Biochemist: A phenylalanine on one of the target's helices sits against the antibody's light chain, with a lysine beside it. The target is an anti-sigma factor antagonist from Succinatimonas, possibly just one domain, and the binder is an antibody Fv, numbered sequentially along each chain.

Target: MKITPENFEKYTILTVEGRVDATTAETFYTQTAEFLEKDNKPLLLDFSNLEYISSAGLRSVLKIAKNCQTKHLFFACFALQKPVADVFKFSGFNTIIKIFADKDSAIASLTC

Starting antibody: VH: QVQLQESGPGLVKPSETLSLTCTVSGYSSDDLAWWNWIRQPFGKGLEWMGYILQEEITKFNPSLKNRVTISRDTSKNQFSLKLSSVTAADTAVYYCARRDIETLEDYWGQGTTVTVSS VL: DIQMTQSPSSLSASVGDRVTITCRASQDIDGLLNWYQQKPGKAPKLLIYYTDNLQSGVPSRFSGSGSGTDYTFTISSLQPEDIATYFCQQVYSLPFTFGGGTKLEIK

Predicted complex (target, then binder):
Amino acid sequence: MKITPENFEKYTILTVEGRVDATTAETFYTQTAEFLEKDNKPLLLDFSNLEYISSAGLRSVLKIAKNCQTKHLFFACFALQKPVADVFKFSGFNTIIKIFADKDSAIASLTC
Amino acid sequence: QVQLQESGPGLVKPSETLSLTCTVSGYSSDDLAWWNWIRQPFGKGLEWMGYILQEEITKFNPSLKNRVTISRDTSKNQFSLKLSSVTAADTAVYYCARRDIETLEDYWGQGTTVTVSS
Amino acid sequence: DIQMTQSPSSLSASVGDRVTITCRASQDIDGLLNWYQQKPGKAPKLLIYYTDNLQSGVPSRFSGSGSGTDYTFTISSLQPEDIATYFCQQVYSLPFTFGGGTKLEIK
């Protein structure tokens, strides 16, 4: 599991690669939380290279979402591969997490 | 395994606040789950009122016009419903329900009848 | 809100009959539809989640199918203990909405 940050003036994109499972979910959360604390900007997660997410990974996404909510910061995920999109769908996470088809759609939502 | 029980007053006066508690057992505190309130007027259909998620993220049915509050007390294994400014239209059987996000197991309480009447 | 139109509203059938109940959503719900059984004086019980997955302990005579906006619940051979009201529920978008129910009786 690898996280690559791109820090823009008005938002941050974190590209998440590989797997977020029981062995990596804590690292995913702590690294993401550090970026939120440092930058304090809207956060977008690029899931285009995310191959798998477990229930432990979904819990980490919830913690990130709550951190953003507490800070009044926009939070969204985008470009989910079908296996990961199905996990969000069947878990009901699509009702609480903003999900966009691509980067451009996610960025456009920041100006609304 | 998971057991839910609703409790609270069965009679509430118009314009007052309806307050119910759901006591839950048989789950692990590590489990991620949807904690729901649903109601059913007698002889009628079911209405989802709202949920709370483990990190205190809440969502409510907009049809209830912001009259609903759902909160959770993890130290007591309880979550609660408050519905403000009640009318006779709020007379119903009220259910609490828990759905595990990973296993998708879905358990409901037995329901408690609340009558709104002078 | 997504409206769920359930039909029929009531149904009378004989033991051993094949029973079919339908739900139509006002928009595509991508298979996120549940079926509940509610016996008189009892809480609803989840039978089928996400179109066609049986909840643990549910008899195999119960099944579900469908996609998009159109969903079907089937009892392959009706039993006396299946007297209940059946509800569909979409869990695609908030607020989660239920169908109006189908009251099933034995002739």

Structural biologist: That is target F90, next to K89. All the structures and outcomes here come from prediction rather than measurement, so real binding may differ.

Biochemist: What does heavy-chain D30Y do? The aspartate's backbone hydrogen-bonds to target R59.

Structural biologist: It scores level with the starting design, which remains the parent. Tyrosine keeps the bond, presumably because the side chain plays no part in it.

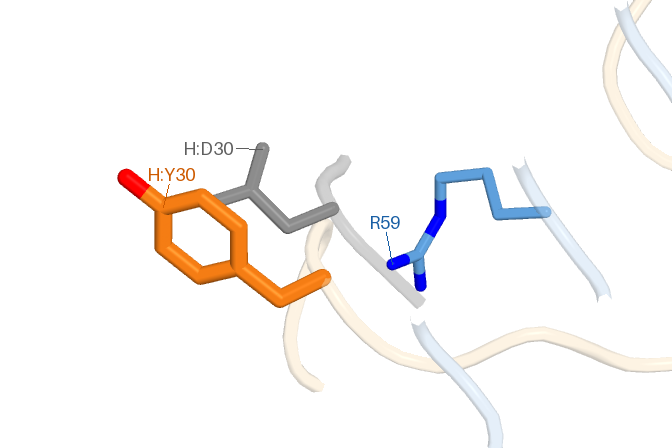
Heavy-chain D30Y near target R59, with the old side chain gray, the new one orange and target residues blue. Throughout, dashed lines are the polar contacts of just the one model drawn; the text counts only contacts that most of the models share.

Biochemist: What about heavy-chain L32F+I101L+L104G with light-chain S93Y? In the heavy chain, L32 touches target R59 and F93, I101 touches target S91 and F93, and L104 grazes target F90. Light-chain S93 has no lasting contact.

Structural biologist: This variant scores below the parent. The phenylalanine adds target L58 and L62, and the new leucine keeps isoleucine's partners, but glycine and tyrosine engage nothing. Heavy-chain D30 loses its bond to target R59. No single mutation can be blamed.

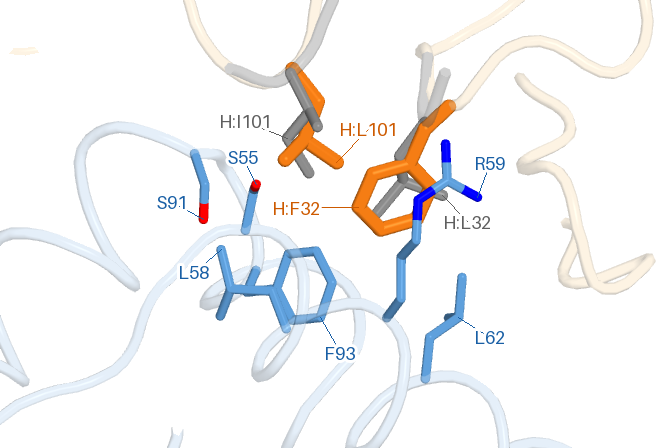
Heavy-chain L32F+I101L with target S55, L58, R59, L62, S91 and F93.

Biochemist: And light-chain L32Y? That leucine in CDR-L1 rests against target K89 and F90.

Structural biologist: It scores above the parent and replaces it. Tyrosine trades target F90 for a hydrogen bond to target N94, while heavy-chain L104 and light-chain Y49 settle against F90. Those gains may outweigh the losses, which include the salt bridge from light-chain D30 to target K89.

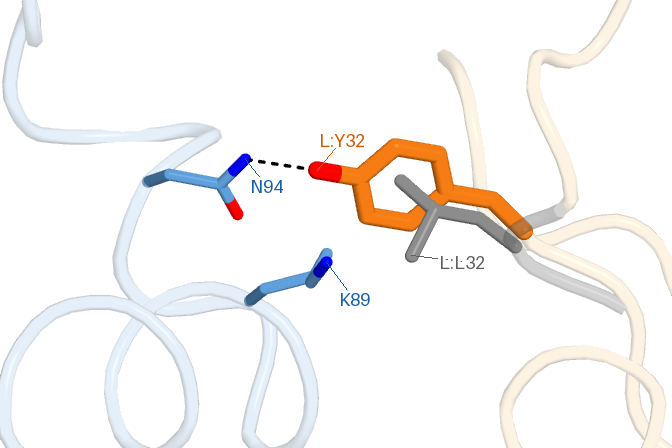
Light-chain L32Y with target K89 and N94, the old binder laid onto the new pose.

Biochemist: Heavy-chain I57V shortens a CDR-H2 residue that lies against target L62.

Structural biologist: The variant ties with the parent, which stays. Valine only brushes that leucine, so a little less hydrophobic contact seems tolerable.

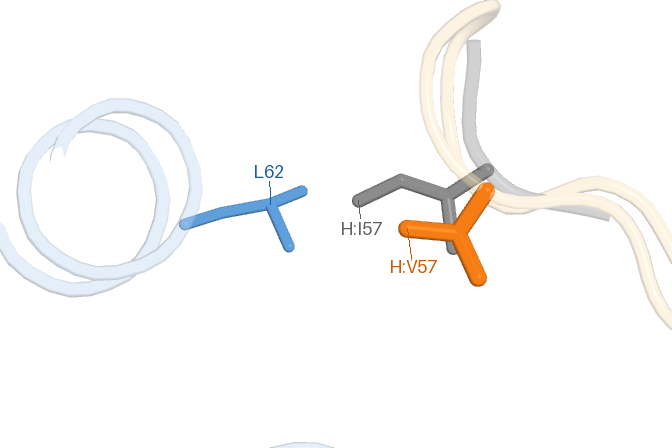
Heavy-chain I57V beside target L62.

Biochemist: How does light-chain N53G fare? The asparagine, in CDR-L2, touches target F90.

Structural biologist: It scores far below the parent, and the prediction cannot place the antibody reliably. Glycine removes the side chain and may loosen the loop, but without a trustworthy structure that is conjecture.

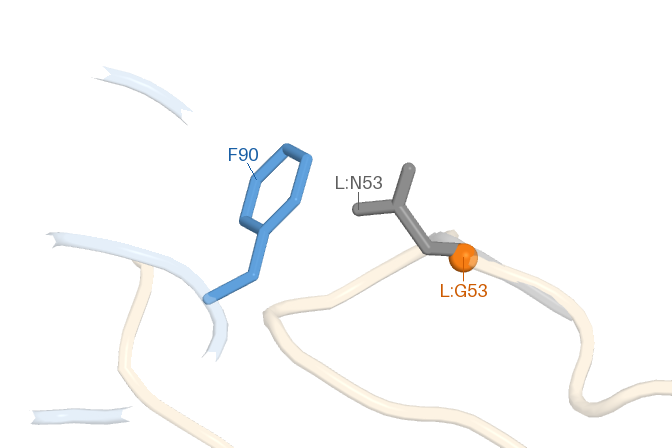
Light-chain N53G near target F90, the variant laid onto the earlier design's pose.

Biochemist: Take heavy-chain I57T+I101S with light-chain Y50R+V91P. The isoleucines contact target L62 and target S91 and F93, respectively. The tyrosine lies against target K89 and F90, and the valine skims target T95.

Structural biologist: Together they score far below the parent, with no dependable binding arrangement. Making hydrophobic contacts polar, putting arginine near a lysine and constraining a loop with proline could each contribute.

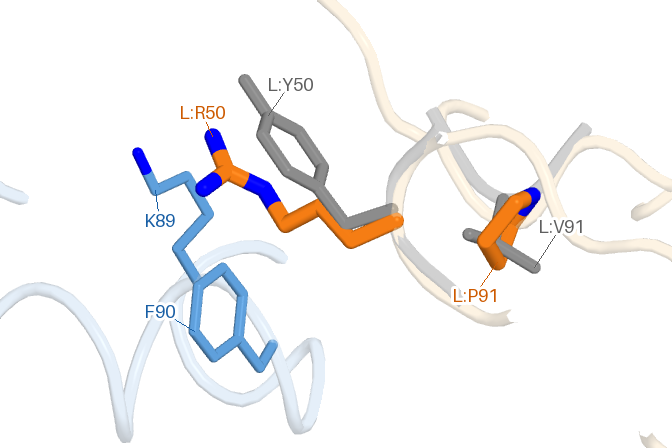
Light-chain Y50R+V91P near target K89 and F90, the variant laid onto the earlier design's pose.

Biochemist: What happens with heavy-chain W34F? This CDR-H1 tryptophan hydrogen-bonds to the backbone of target S91 and touches G92 and I96.

Structural biologist: We have a new parent, since it scores above the old one. Phenylalanine gives up the bond but contacts target S91, G92, F93 and I96. Heavy-chain Y51 gains a hydrogen bond to target T95 and heavy-chain E56 a salt bridge to target K66, although light-chain Y32 loses its bond to target N94. A smaller ring probably fits better against this loop.

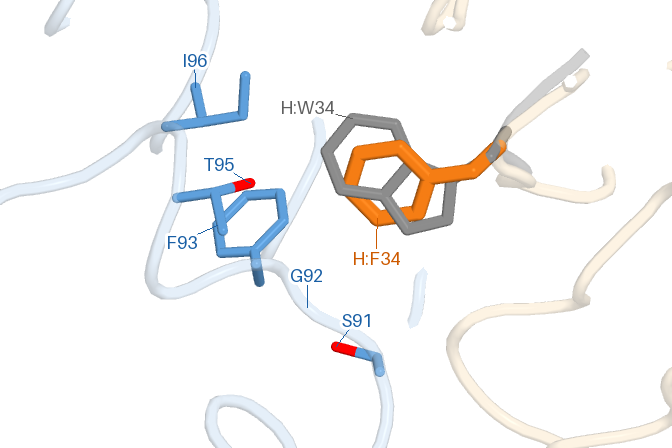
Heavy-chain W34F with target S91, G92, F93, T95 and I96.

Biochemist: And heavy-chain L104Y, where the CDR-H3 leucine now touches target F90 and S91?

Structural biologist: That scores far below the parent. Tyrosine keeps only target F90, and the light chain's contacts shift: its Y32 leaves target N94 for F90, its Y50 loses target K89, and its N53 loses target F90. The ring may crowd its neighbors in this particular setting.

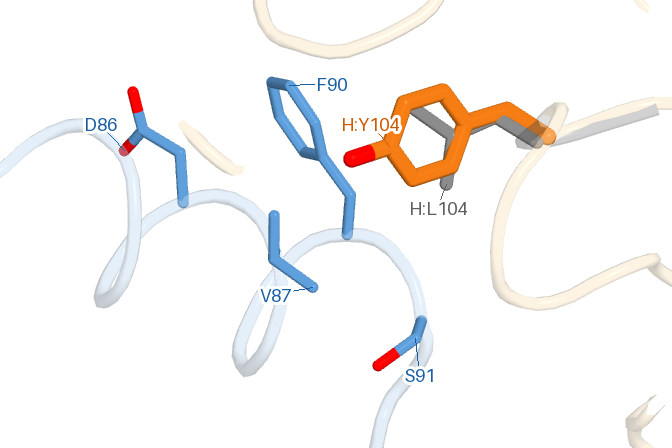
Heavy-chain L104Y with target D86, V87, F90 and S91.

Biochemist: Consider heavy-chain S29Q+D31Y+L32Y+E102N. The serine grazes target R59, and the aspartate's backbone bonds to it. The leucine touches target L58, R59 and L62, and the glutamate hydrogen-bonds to target Y52 and S55.

Structural biologist: The set scores far below the parent and yields no credible complex. CDR-H1 gains considerable bulk while CDR-H3 loses a charged hydrogen-bond acceptor, but their effects cannot be separated.

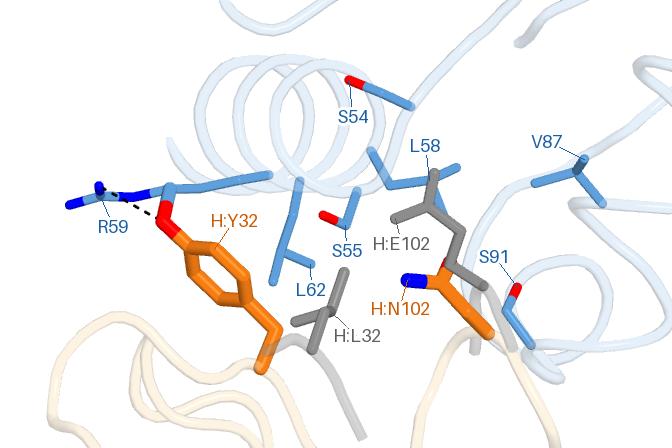
Heavy-chain L32Y+E102N with target S54, S55, L58, R59, L62, V87 and S91.

Biochemist: Heavy-chain D30G removes the side chain from the residue whose backbone bonds to target R59.

Structural biologist: It scores about the same, leaving the parent in place. The bond survives with glycine as it does with tyrosine, which suggests the backbone is what counts.

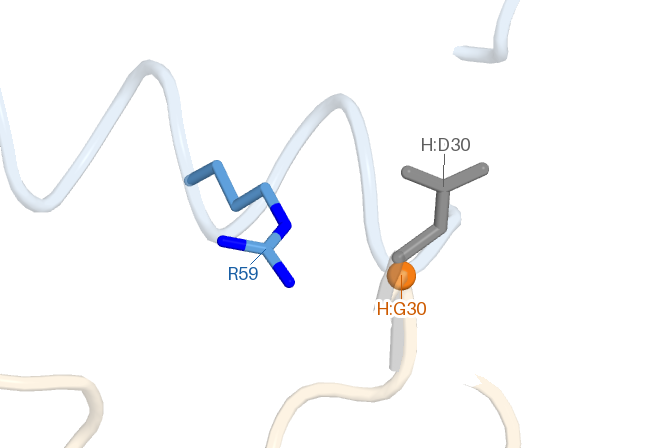
Heavy-chain D30G beside target R59.

Biochemist: What of heavy-chain D31S+F34Y+L104Y with light-chain Y32L? The aspartate's backbone bonds to target R59, the phenylalanine covers target S91, G92, F93 and I96, and the leucine touches target F90 and S91. The light-chain tyrosine meets target K89 and N94.

Structural biologist: The combination scores above the parent, and all four mutations carry forward. Heavy-chain Y34 hydrogen-bonds to the backbone of target S91 and G92, while heavy-chain S31 only skims target R59 and heavy-chain Y104 has no persistent target contact. Light-chain L32 again covers target K89 and F90. The new hydroxyl bonds are a plausible benefit, and the smaller light-chain residue may leave room for heavy-chain Y104, but neither idea is tested alone.

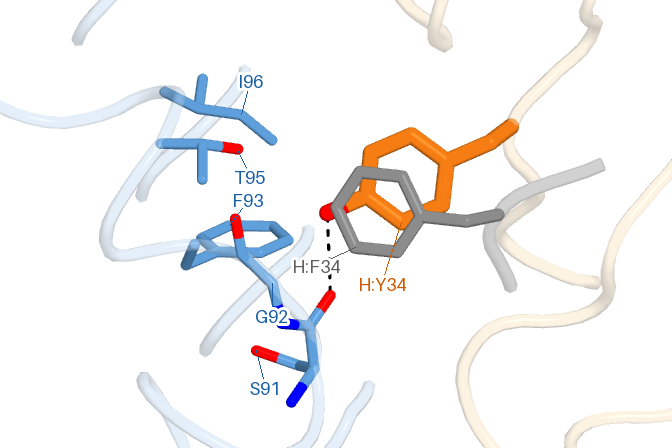
Heavy-chain F34Y with target S91, G92, F93, T95 and I96.

Biochemist: How about heavy-chain I57R? The isoleucine now touches target L62 and I96.

Structural biologist: Arginine scores far below the parent. It retains target I96 but loses L62, as does heavy-chain E55. Since valine is tolerated here, the likely trouble is a long, positive side chain on a hydrophobic patch near target K66.

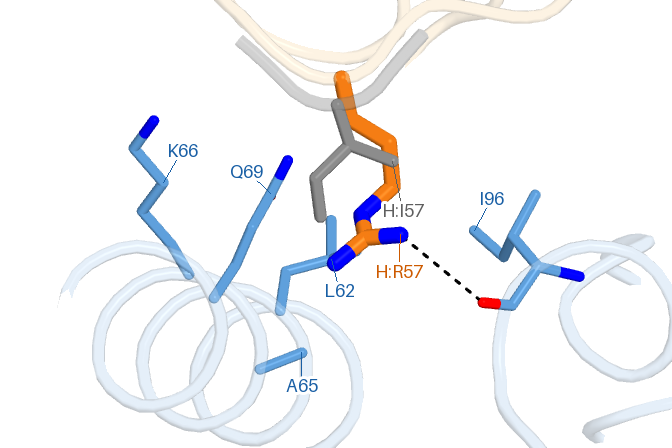
Heavy-chain I57R with target L62, A65, K66, Q69 and I96.

Biochemist: Then there is heavy-chain E55D+K59R with light-chain D30S+Y92N. The glutamate lies along target L62, K63 and K66, and the lysine grazes target T95 and I96. The aspartate makes a salt bridge and a backbone bond to target K89, and the tyrosine brushes target T95.

Structural biologist: This one scores far below the parent. Arginine gains a bond to the backbone of target I96, but heavy-chain D55 falls out of contact, serine hardly reaches target K89, and asparagine only skims target N94 and T95. The losses at both ends of the site probably outweigh the new bond.

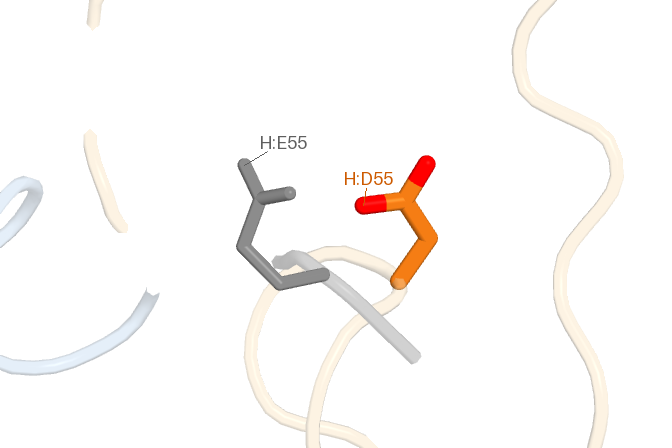
Heavy-chain E55D, the old binder laid onto the new pose, with no target residue close enough to draw.

Biochemist: And heavy-chain Y51D+K59W+E102D with light-chain S93L? The tyrosine hydrogen-bonds to target T95. The others make glancing contacts: lysine with target T95 and I96, glutamate with target S55, and serine with target T95.

Structural biologist: Here the variant scores far below the parent. Tryptophan meets target I96 and heavy-chain D102 bonds to target S55, but heavy-chain D51 and the light-chain leucine engage nothing. Heavy-chain E55 also loses target L62 and K63. Losing the tyrosine may matter, though it is not isolated.

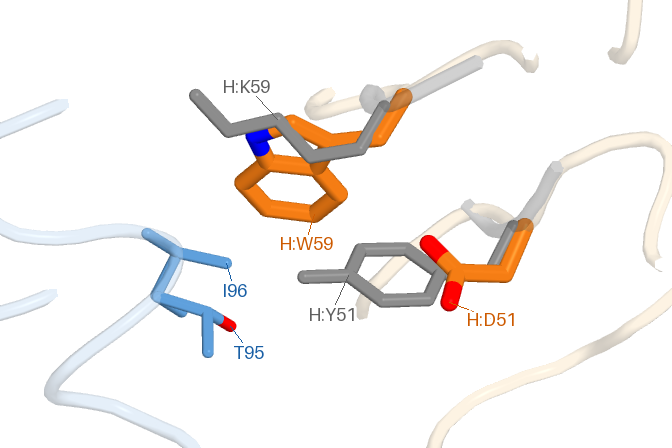
Heavy-chain K59W+Y51D with target T95 and I96.

Biochemist: What does heavy-chain E55F do? That CDR-H2 glutamate lies along target L62, K63 and K66.

Structural biologist: It scores above the parent and takes over. Phenylalanine keeps those contacts and adds target R59. Lysine and arginine have long hydrocarbon stems, so together with the leucine they probably offer a surface that suits a ring better than an acid.

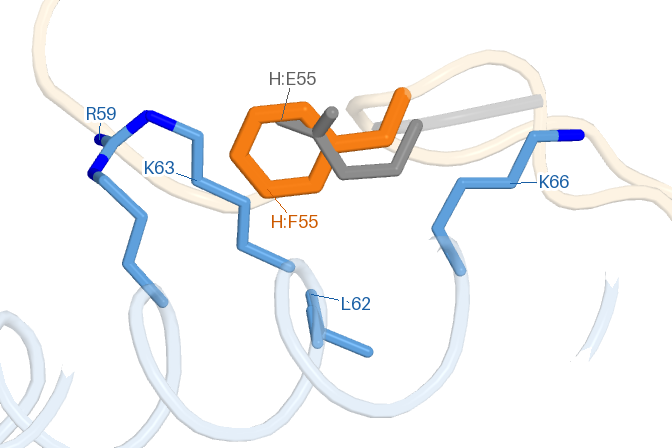
Heavy-chain E55F with target R59, L62, K63 and K66.

Biochemist: And heavy-chain F55D, replacing the ring that spans target R59, L62, K63 and K66?

Structural biologist: Aspartate scores below the parent. It makes no lasting target contact despite the positive charges nearby. Reach and nonpolar surface appear to matter more here than opposite charge.

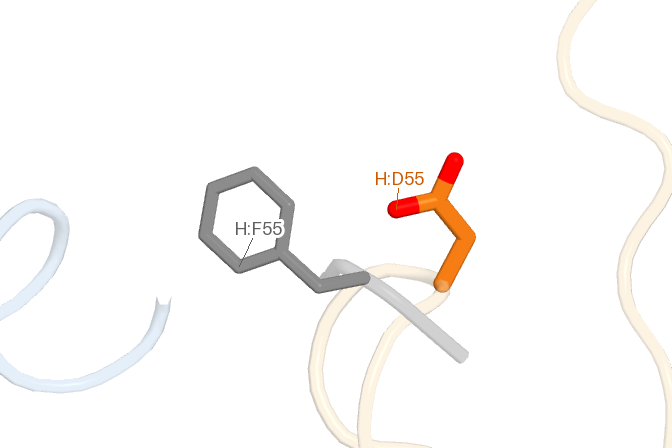
Heavy-chain F55D, the old binder laid onto the new pose, with no target residue close enough to draw.

Biochemist: What about light-chain L32Y in this parent, where the leucine touches target K89 and F90?

Structural biologist: This time it scores below the parent. Tyrosine keeps only target K89, without its earlier bond to target N94, and light-chain D30 no longer nestles against K89. Its value seems to depend on the surroundings, perhaps including heavy-chain Y104.

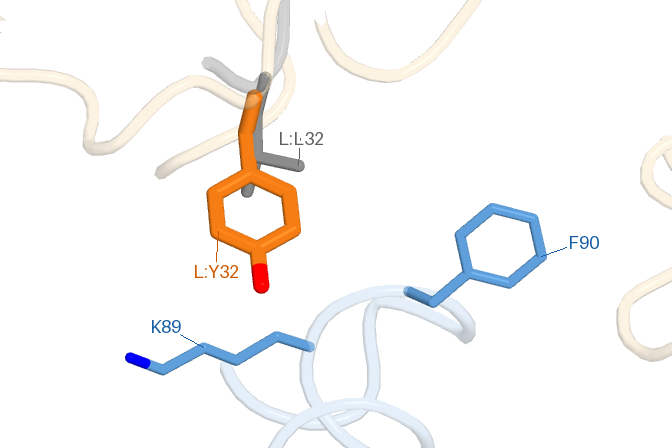
Light-chain L32Y with target K89 and F90.

Biochemist: Heavy-chain S31E changes a serine that just brushes target R59.

Structural biologist: The two score about equally, so the parent stays. Glutamate also only grazes the arginine, and the added charge apparently contributes little.

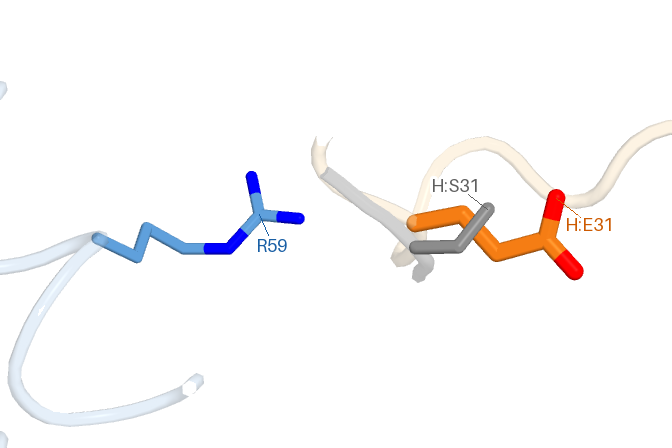
Heavy-chain S31E beside target R59.

Biochemist: Which design comes out best overall?

Structural biologist: The one with heavy-chain D31S+W34Y+E55F+L104Y and the original light chain. It scores far above the start, and its interface is predicted with confidence.

Final antibody: VH: QVQLQESGPGLVKPSETLSLTCTVSGYSSDSLAYWNWIRQPFGKGLEWMGYILQFEITKFNPSLKNRVTISRDTSKNQFSLKLSSVTAADTAVYYCARRDIETYEDYWGQGTTVTVSS VL: DIQMTQSPSSLSASVGDRVTITCRASQDIDGLLNWYQQKPGKAPKLLIYYTDNLQSGVPSRFSGSGSGTDYTFTISSLQPEDIATYFCQQVYSLPFTFGGGTKLEIK

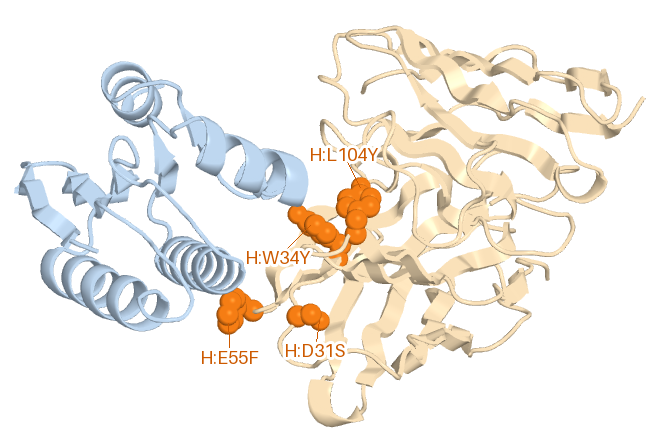
The whole final complex, with the target pale blue, the binder pale orange and side chains that differ from the start as orange spheres.

Biochemist: So what does this target want from a binder?

Structural biologist: The predictions favor an aromatic ring at heavy-chain 55, across target R59, L62, K63 and K66, with aliphatic residues at heavy-chain 32, 53 and 57 covering target L58, L62 and I96. At heavy-chain 34 they favor a single ring, and the best design's tyrosine there bonds to the backbone of target S91 and G92, beside heavy-chain I101.

That design holds target K89 and F90 with an acid at light-chain 30, leucine at 32 and tyrosine at 50. Target T95 takes a hydrogen bond from heavy-chain Y51 and nonpolar contact from light-chain L94 and F96. Heavy-chain 30 and 31 tolerate varied side chains.

The predictions disfavor aspartate at heavy-chain 55, arginine at heavy-chain 57 and glycine at light-chain 53. Tyrosine at both light-chain 32 and heavy-chain 104 is also best avoided, since each time that pair forms, the variant scores below its parent.